# Side-chain changes in a nanobody against a CARD domain

The starting design is a nanobody that sits against a largely helical surface of a CARD domain-containing protein from Theria.

Target sequence: MAAPSAGSQSALQPKEQMAADRGRRMLRGCGMHPDHQEALKKNRVVLAKELLLSELLEHLLERDIITLEMREHIQAKTGSFGQNVELLNLLPKRGPQAFDAFCEALHA

Starting design: QLQLVESGGGLVQAGGSLRLSCTASGSTDTMGWFRQGPGKEREFVAVIYAEGGITYYVDSVKGRFTISRDNAKNTLYLQMNSLKSEDTAVYYCAASRHFRTDYPYWGKGTRVTVSS

Structure prediction before any mutation:
Amino acid sequence: MAAPSAGSQSALQPKEQMAADRGRRMLRGCGMHPDHQEALKKNRVVLAKELLLSELLEHLLERDIITLEMREHIQAKTGSFGQNVELLNLLPKRGPQAFDAFCEALHA
Amino acid sequence: QLQLVESGGGLVQAGGSLRLSCTASGSTDTMGWFRQGPGKEREFVAVIYAEGGITYYVDSVKGRFTISRDNAKNTLYLQMNSLKSEDTAVYYCAASRHFRTDYPYWGKGTRVTVSS
Repeated sequence: MAAPSAGSQSALQPKEQMAADRGRRMLRGCGMHPDHQEALKKNRVVLAKELLLSELLEHLLERDIITLEMREHIQAKTGSFGQNVELLNLLPKRGPQAFDAFCEALHA
Repeated sequence: QLQLVESGGGLVQAGGSLRLSCTASGSTDTMGWFRQGPGKEREFVAVIYAEGGITYYVDSVKGRFTISRDNAKNTLYLQMNSLKSEDTAVYYCAASRHFRTDYPYWGKGTRVTVSS
């Protein structure tokens, strides 16, 4: 059974993804805190211009904030700016722990 | 050259609060606080990026300390609540002009002593 998509960045994936998705779905059940959403919005331009994704995406994968399919989709965008924008559009949809994981990954 | 000047350190009783400030002589992108306790190596405390709101804290201070900045005043703050004797240290302001966490600019530090 194909999982329905909430948008171009859907986390709903085939069956093999579902065991990993169960953990991520539980995290996604509560949205990102409005203050955290505002922080991403206020910093969107500098993040889009300057994020370095190579190691950061691996940290987000490790913490189940993104899936392998999401990483592939991000990496398929042309140029670092486009890839950064794709990640920034996705993060608010990845549950309440996504912001803290992102901040930790920036520091690492 | 960017210069950083800390203030607000002092003596405070355990459980008390203190607010540190750091004024930068020009624009910064990434700013953070570090500290060095007696006989210890300098350790990371907190970082804040650009417009604020994107922050990260060392676990030992999470929930007790709040980093913030006022970009109009080029000033970084650290609100320290529920202070413990383990928080006794010289606190340093650090900054970069880029979106990075390698800090080329440092203040001279401000001393915080938490008495029991």

Numbering runs sequentially along each chain, without an antibody scheme. Binder Glu51 lies against target Lys42 and Asn43 and, like binder Gly52, makes a backbone hydrogen bond to Asn43. Binder Ile54 meets target Asn43, Leu47 and Phe99. The binder's own Phe99 covers target Val46, Leu47, Glu50 and Leu106, with a backbone hydrogen bond to Glu50, which also lies near binder Asp29. Binder Tyr49 rests on target Leu106, binder Phe44 on target His107, and binder Tyr56 across target Cys103, Glu104 and His107.

All structures, and all verdicts on whether binding rises, falls or holds, are computed rather than measured. Every change is made to the reference, meaning the best binder so far.

## Design 1: isoleucine in place of Thr101

How would you describe the impact of this isoleucine on binding?

Prediction: Strongly negative, most likely. Thr101 only grazes target His107, yet with isoleucine the binder cannot be placed reliably. The position may favor a small polar side chain. The starting design remains the reference.

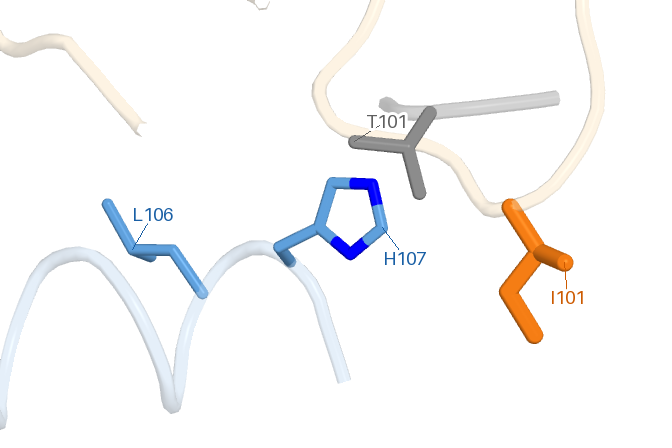
Isoleucine (orange) in place of Thr101 (gray), overlaid on the reference pose beside target Leu106 and His107 (blue). Here and below, any dashes link polar atoms that lie close in one sampled model; the text goes by what most predictions agree on, which may be fewer bonds.

## Design 2: tryptophan in place of Tyr49, leucine in place of both Glu51 and Thr101

Rate these three changes: do they help, hurt, or prove neutral?

Prediction: They hurt badly. No dependable pose replaces the one in which Tyr49 met target Leu106 and Glu51 met target Lys42 and Asn43. Extra bulk or lost polarity could be responsible, but no single change can be blamed.

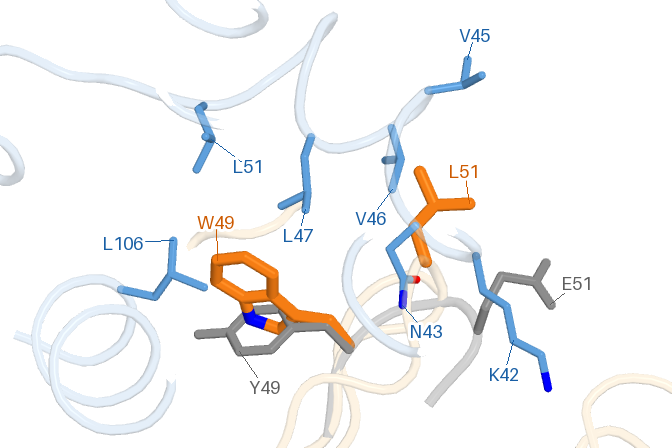
Tryptophan in place of Tyr49 and leucine in place of Glu51, overlaid on the reference pose near target Lys42, Asn43 and Leu106.

## Design 3: histidine in place of Tyr56

Is binding preserved, improved, or reduced following the change to histidine?

Prediction: Reduced. Tyrosine spans target Cys103, Glu104 and His107. The smaller ring may cover that stretch less well, though the new pose is too uncertain to tell.

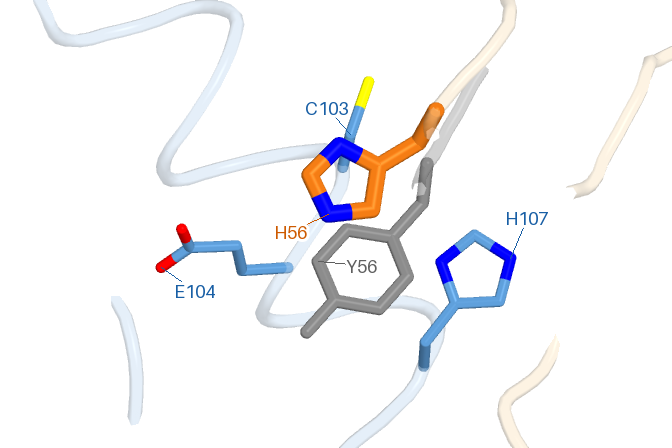
Histidine in place of Tyr56, with target Cys103, Glu104 and His107.

## Design 4: arginine in place of Tyr56

What impact would you expect from arginine here?

Prediction: Very negative, most likely. Arginine could in principle pair with target Glu104, but no convincing complex emerges. A flexible, charged chain seems a poor substitute for tyrosine's flat ring.

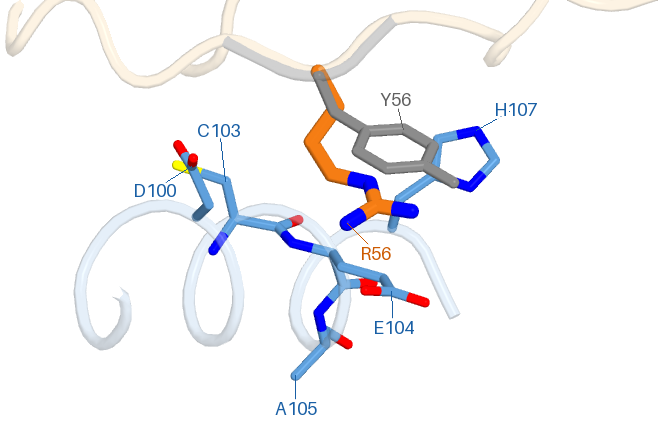
Arginine in place of Tyr56, overlaid on the reference pose near target Cys103, Glu104 and His107.

## Design 5: leucine in place of binder Phe99

Rate this leucine: helps, hurts, or neutral?

Prediction: Helps. Leucine keeps the contacts with target Val46, Leu47 and Glu50, including the backbone hydrogen bond, but gives up Leu106. Binder Ile54 also loses target Leu47. Those losses do not explain the gain, although a compact hydrophobic side chain may fit more easily. This design becomes the reference.

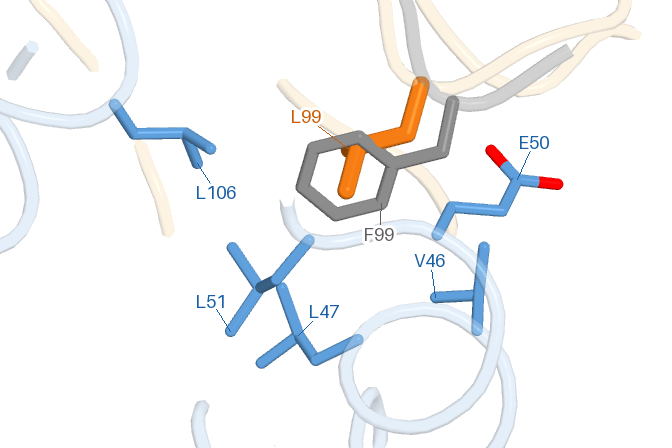
Leucine in place of binder Phe99, with the old binder overlaid on the new pose near target Val46, Leu47, Glu50 and Leu106.

## Design 6: threonine in place of Gly53

Is binding preserved, improved, or reduced with this threonine?

Prediction: Greatly reduced. Gly53 makes only glancing contact with target Ala39 and Phe99, and threonine leaves the pose unresolved. The loop may need glycine's small size or the backbone angles it allows.

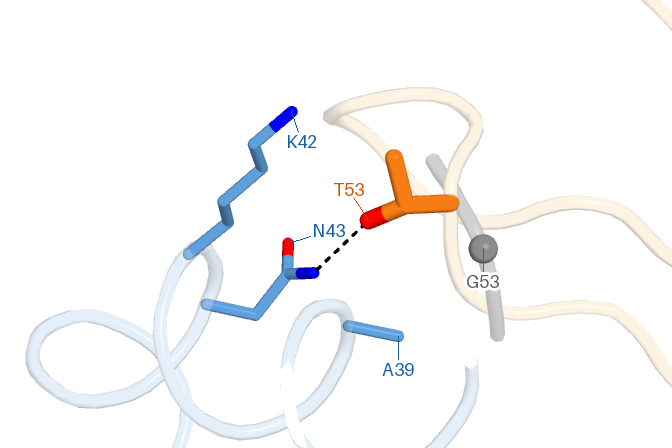
Threonine in place of Gly53, with target Ala39, Lys42 and Asn43.

## Design 7: phenylalanine in place of Tyr49, serine in place of both Gly53 and Thr101

How would you describe their combined impact on binding?

Prediction: Strongly negative, most likely. The ring beside target Leu106 loses its hydroxyl, position 53 gains a side chain and position 101 sheds a methyl group. No reliable pose results. Design 6 casts suspicion on losing the glycine, but the effects cannot be separated.

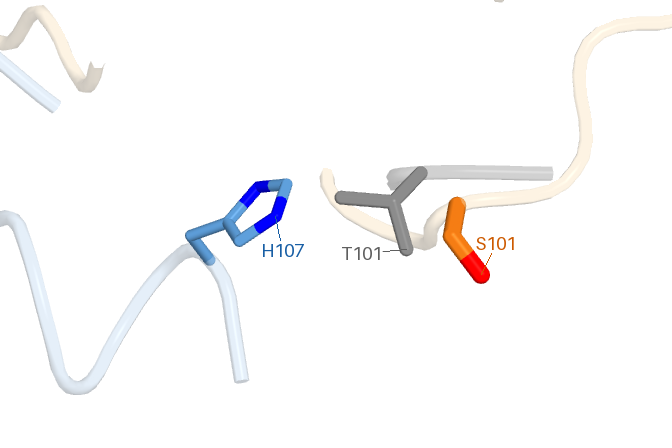
Serine in place of Thr101, overlaid on the reference pose beside target His107.

## Design 8: valine in place of Ala50, proline in place of Gly53, phenylalanine in place of Leu99

Rate this combination: helps, hurts, or neutral?

Prediction: Hurts considerably. The binder's placement becomes uncertain. Valine adds bulk where Ala50 skimmed target Asn43 and Val46, proline constrains the backbone, and phenylalanine reverses design 5. Any of them could contribute.

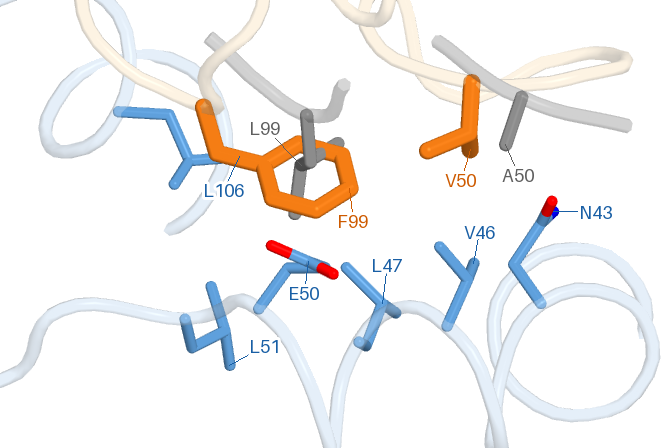
Phenylalanine in place of Leu99 and valine in place of Ala50, with target Asn43, Val46, Leu47 and Glu50.

## Design 9: leucine in place of Tyr56

Is binding preserved, improved, or reduced following this change to leucine?

Prediction: Sharply reduced. In the reference, Tyr56 lies against target Glu104 and His107, whereas leucine yields no trustworthy arrangement. Hydrophobicity alone apparently cannot replace the ring.

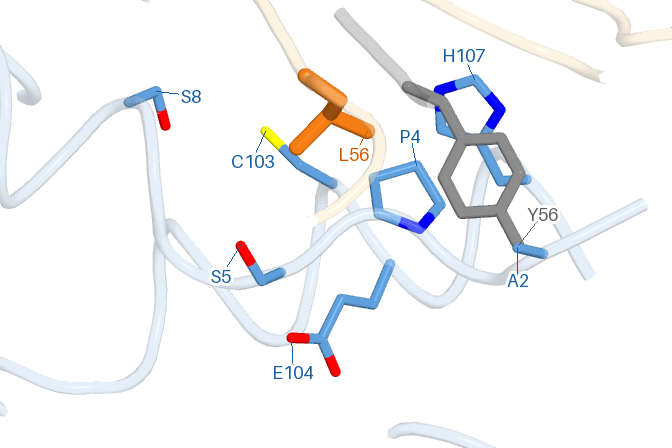
Leucine in place of Tyr56, with target Cys103, Glu104 and His107.

## Design 10: arginine in place of Tyr56, alongside Leu99

What is the impact of arginine now that the binder carries Leu99?

Prediction: Very negative again, most likely. Tyrosine's packing against target Glu104 and His107 gives way to an ill-defined pose, suggesting that the preference for tyrosine holds with either residue at binder position 99.

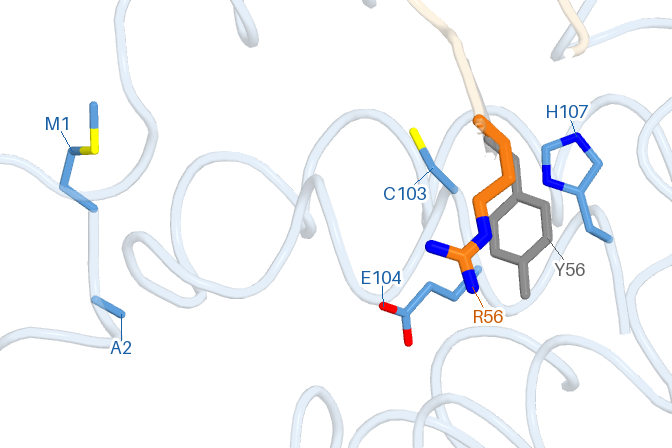
Arginine in place of Tyr56, with target Cys103, Glu104 and His107.

## Design 11: glutamate in place of Tyr49

Rate this glutamate: helps, hurts, or neutral?

Prediction: Hurts severely. Tyrosine offers a ring to target Leu106, and with glutamate no clear binding mode appears. A carboxylate is probably costly to bury beside that nonpolar side chain.

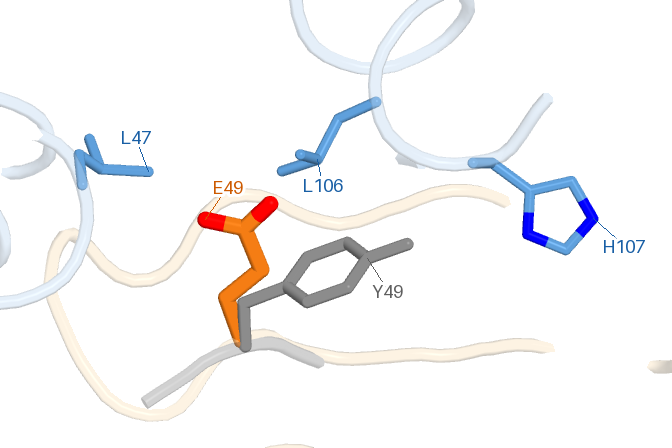
Glutamate in place of Tyr49, overlaid on the reference pose near target Leu47, Leu106 and His107.

## Design 12: tyrosine in place of Ile54

Is binding preserved, improved, or reduced with tyrosine here?

Prediction: Much reduced. Ile54 nestles among target Asn43, Phe99 and Cys103. The larger, rigid ring may not fit, though the modelled complex is too doubtful to confirm crowding.

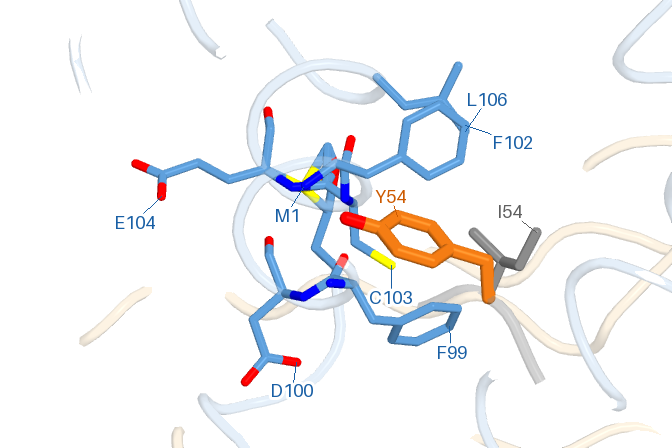
Tyrosine in place of Ile54, overlaid on the reference pose near target Phe99, Cys103 and Leu106.

## Design 13: phenylalanine in place of both Tyr49 and Tyr56, asparagine in place of Leu99

How would you describe the impact of this set on binding?

Prediction: Strongly negative, most likely. The rings facing target Leu106, Glu104 and His107 lose their hydroxyls, and a polar amide replaces the leucine against target Val46 and Leu47. The pose is unsettled, and each change's share is unknown.

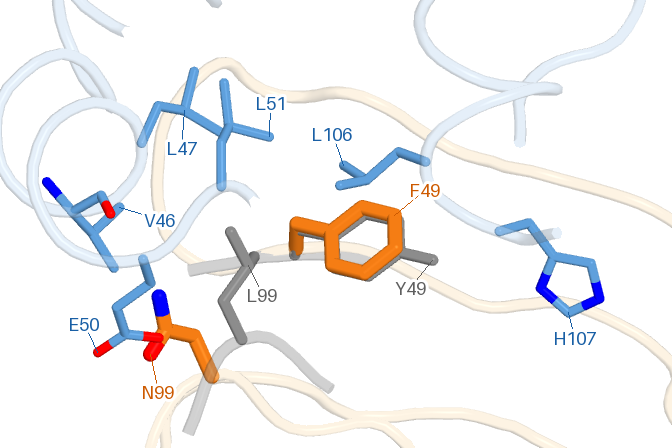
Asparagine in place of Leu99 and phenylalanine in place of Tyr49, overlaid on the reference pose near target Val46, Leu47 and Leu106.

## Design 14: glycine in place of Ala50, tyrosine in place of Glu51, serine in place of Thr101

Rate this trio: helps, hurts, or neutral?

Prediction: Helps greatly. Tyr51 keeps the packing against target Lys42 and the backbone hydrogen bond to Asn43, and trades packing against Asn43 for a backbone hydrogen bond to Lys42. Where Thr101 merely brushed target His107, Ser101 hydrogen-bonds to the backbone of target Leu106 and His107. Gly50 has little direct contact, and binder Ile54 regains target Leu47.

The binder may be seated better, but the credit belongs to the group: serine also appeared in design 7, which fared poorly. All three changes enter the reference.

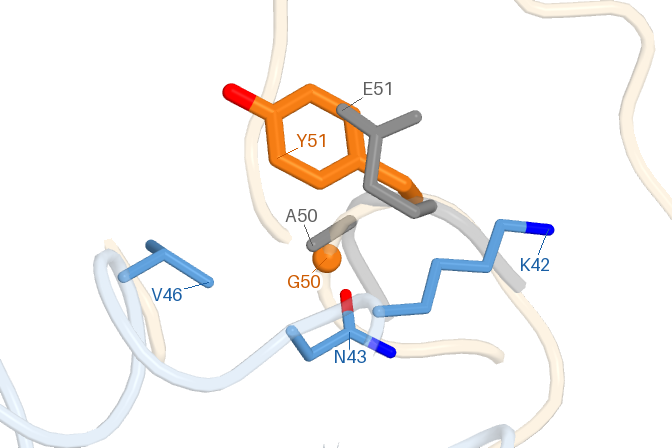
Tyrosine in place of Glu51 and glycine in place of Ala50, with target Lys42, Asn43 and Val46.

## Design 15: phenylalanine in place of Gly53

Is binding preserved, improved, or reduced following the change to phenylalanine?

Prediction: Greatly reduced. The ring rests against target Ala39, which glycine hardly reached, so the contacts do not explain the loss. As with threonine, the cost may lie in the loop's shape.

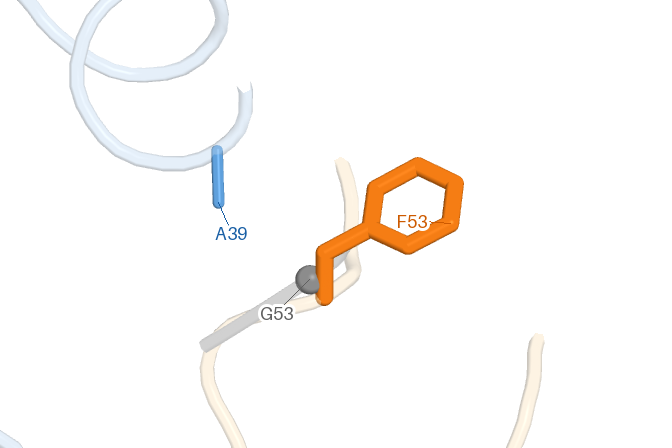
Phenylalanine in place of Gly53, with target Ala39.

## Design 16: isoleucine in place of Asp29

What impact would you expect from this isoleucine?

Prediction: Positive, most likely. Aspartate holds a negative charge near the negative target Glu50. Isoleucine removes that likely repulsion and makes a nonpolar contact with target Val46, while binder Leu99 exchanges Val46 for target Leu51. This becomes the reference.

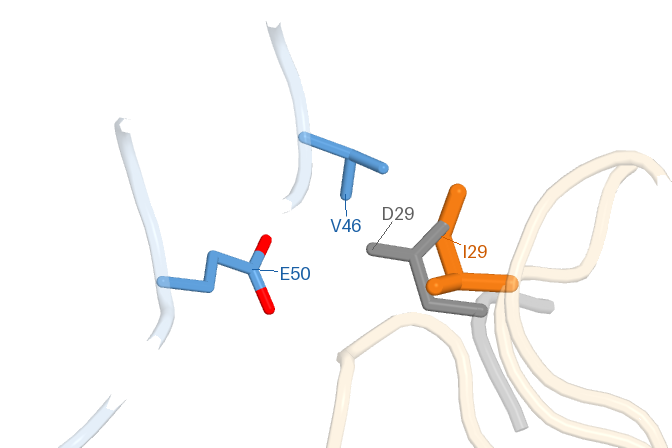
Isoleucine in place of Asp29, with target Val46 and Glu50.

## Design 17: alanine in place of Gly52, leucine in place of Thr55, methionine in place of Leu99

Rate this set: helps, hurts, or neutral?

Prediction: Hurts. Ala52 keeps the backbone hydrogen bond to target Asn43, and position 55 stays at the fringe of target Cys103. Met99 retains target Leu47 and Glu50 but meets Val46 instead of Leu51. Binder Tyr49 and His98 gain hydrogen bonds to target His107 and Glu50 respectively, while binder Tyr51 loses its backbone bond to target Lys42. These mixed shifts single out no cause.

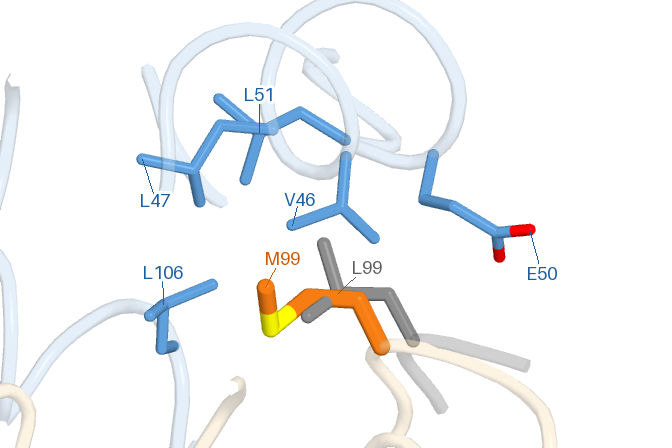
Methionine in place of Leu99, with target Val46, Leu47, Glu50 and Leu51.

## Design 18: arginine in place of Tyr49

Is binding preserved, improved, or reduced with this arginine?

Prediction: Reduced. In the reference, Tyr49 rests on target Leu106 and hydrogen-bonds to the backbone of Leu106 and His107. Arginine keeps the packing but loses the bonds, which plausibly accounts for the decline.

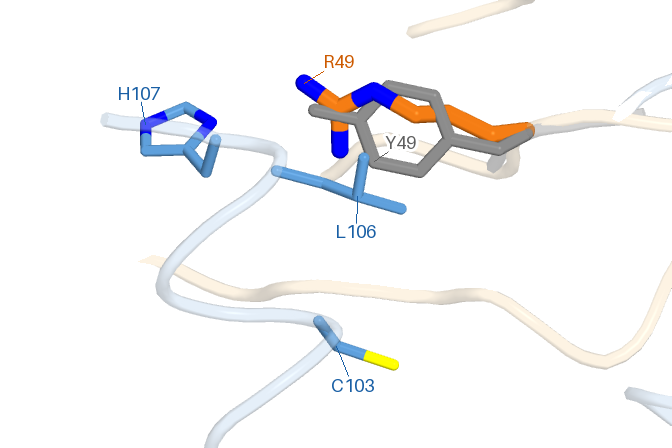
Arginine in place of Tyr49, with target Cys103, Leu106 and His107.

## What the predictions favor

Design 16 is the best overall, with predicted binding far better than the start's. It carries Ile29, Gly50, Tyr51, Leu99 and Ser101.

Its sequence: QLQLVESGGGLVQAGGSLRLSCTASGSTITMGWFRQGPGKEREFVAVIYGYGGITYYVDSVKGRFTISRDNAKNTLYLQMNSLKSEDTAVYYCAASRHLRSDYPYWGKGTRVTVSS

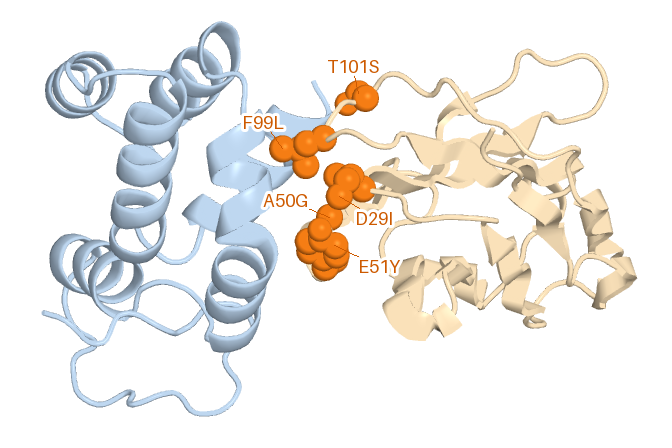
The final complex, with the target pale blue, the binder pale orange and side chains that differ from the start as orange spheres.

Against target Val46, Leu47, Glu50 and Leu51, the predictions favor aliphatic side chains: binder Ile29 rather than an acid, and Leu99 rather than a ring. Around target Glu104, Leu106 and His107, they favor tyrosines at binder positions 49 and 56, with Phe44 alongside. Binder Tyr51 and Gly52 hold the target's Lys42–Asn43 stretch through backbone hydrogen bonds, while binder Ile54 supplies a medium-sized hydrophobic group against target Leu47 and Phe99. Binder Gly50, Tyr51 and Ser101 are supported only as a set.

In the binder, the predictions argue against replacing Gly53 or Tyr56, and against a charge at position 49, a large ring at 54 or a bulky hydrophobic side chain at 101.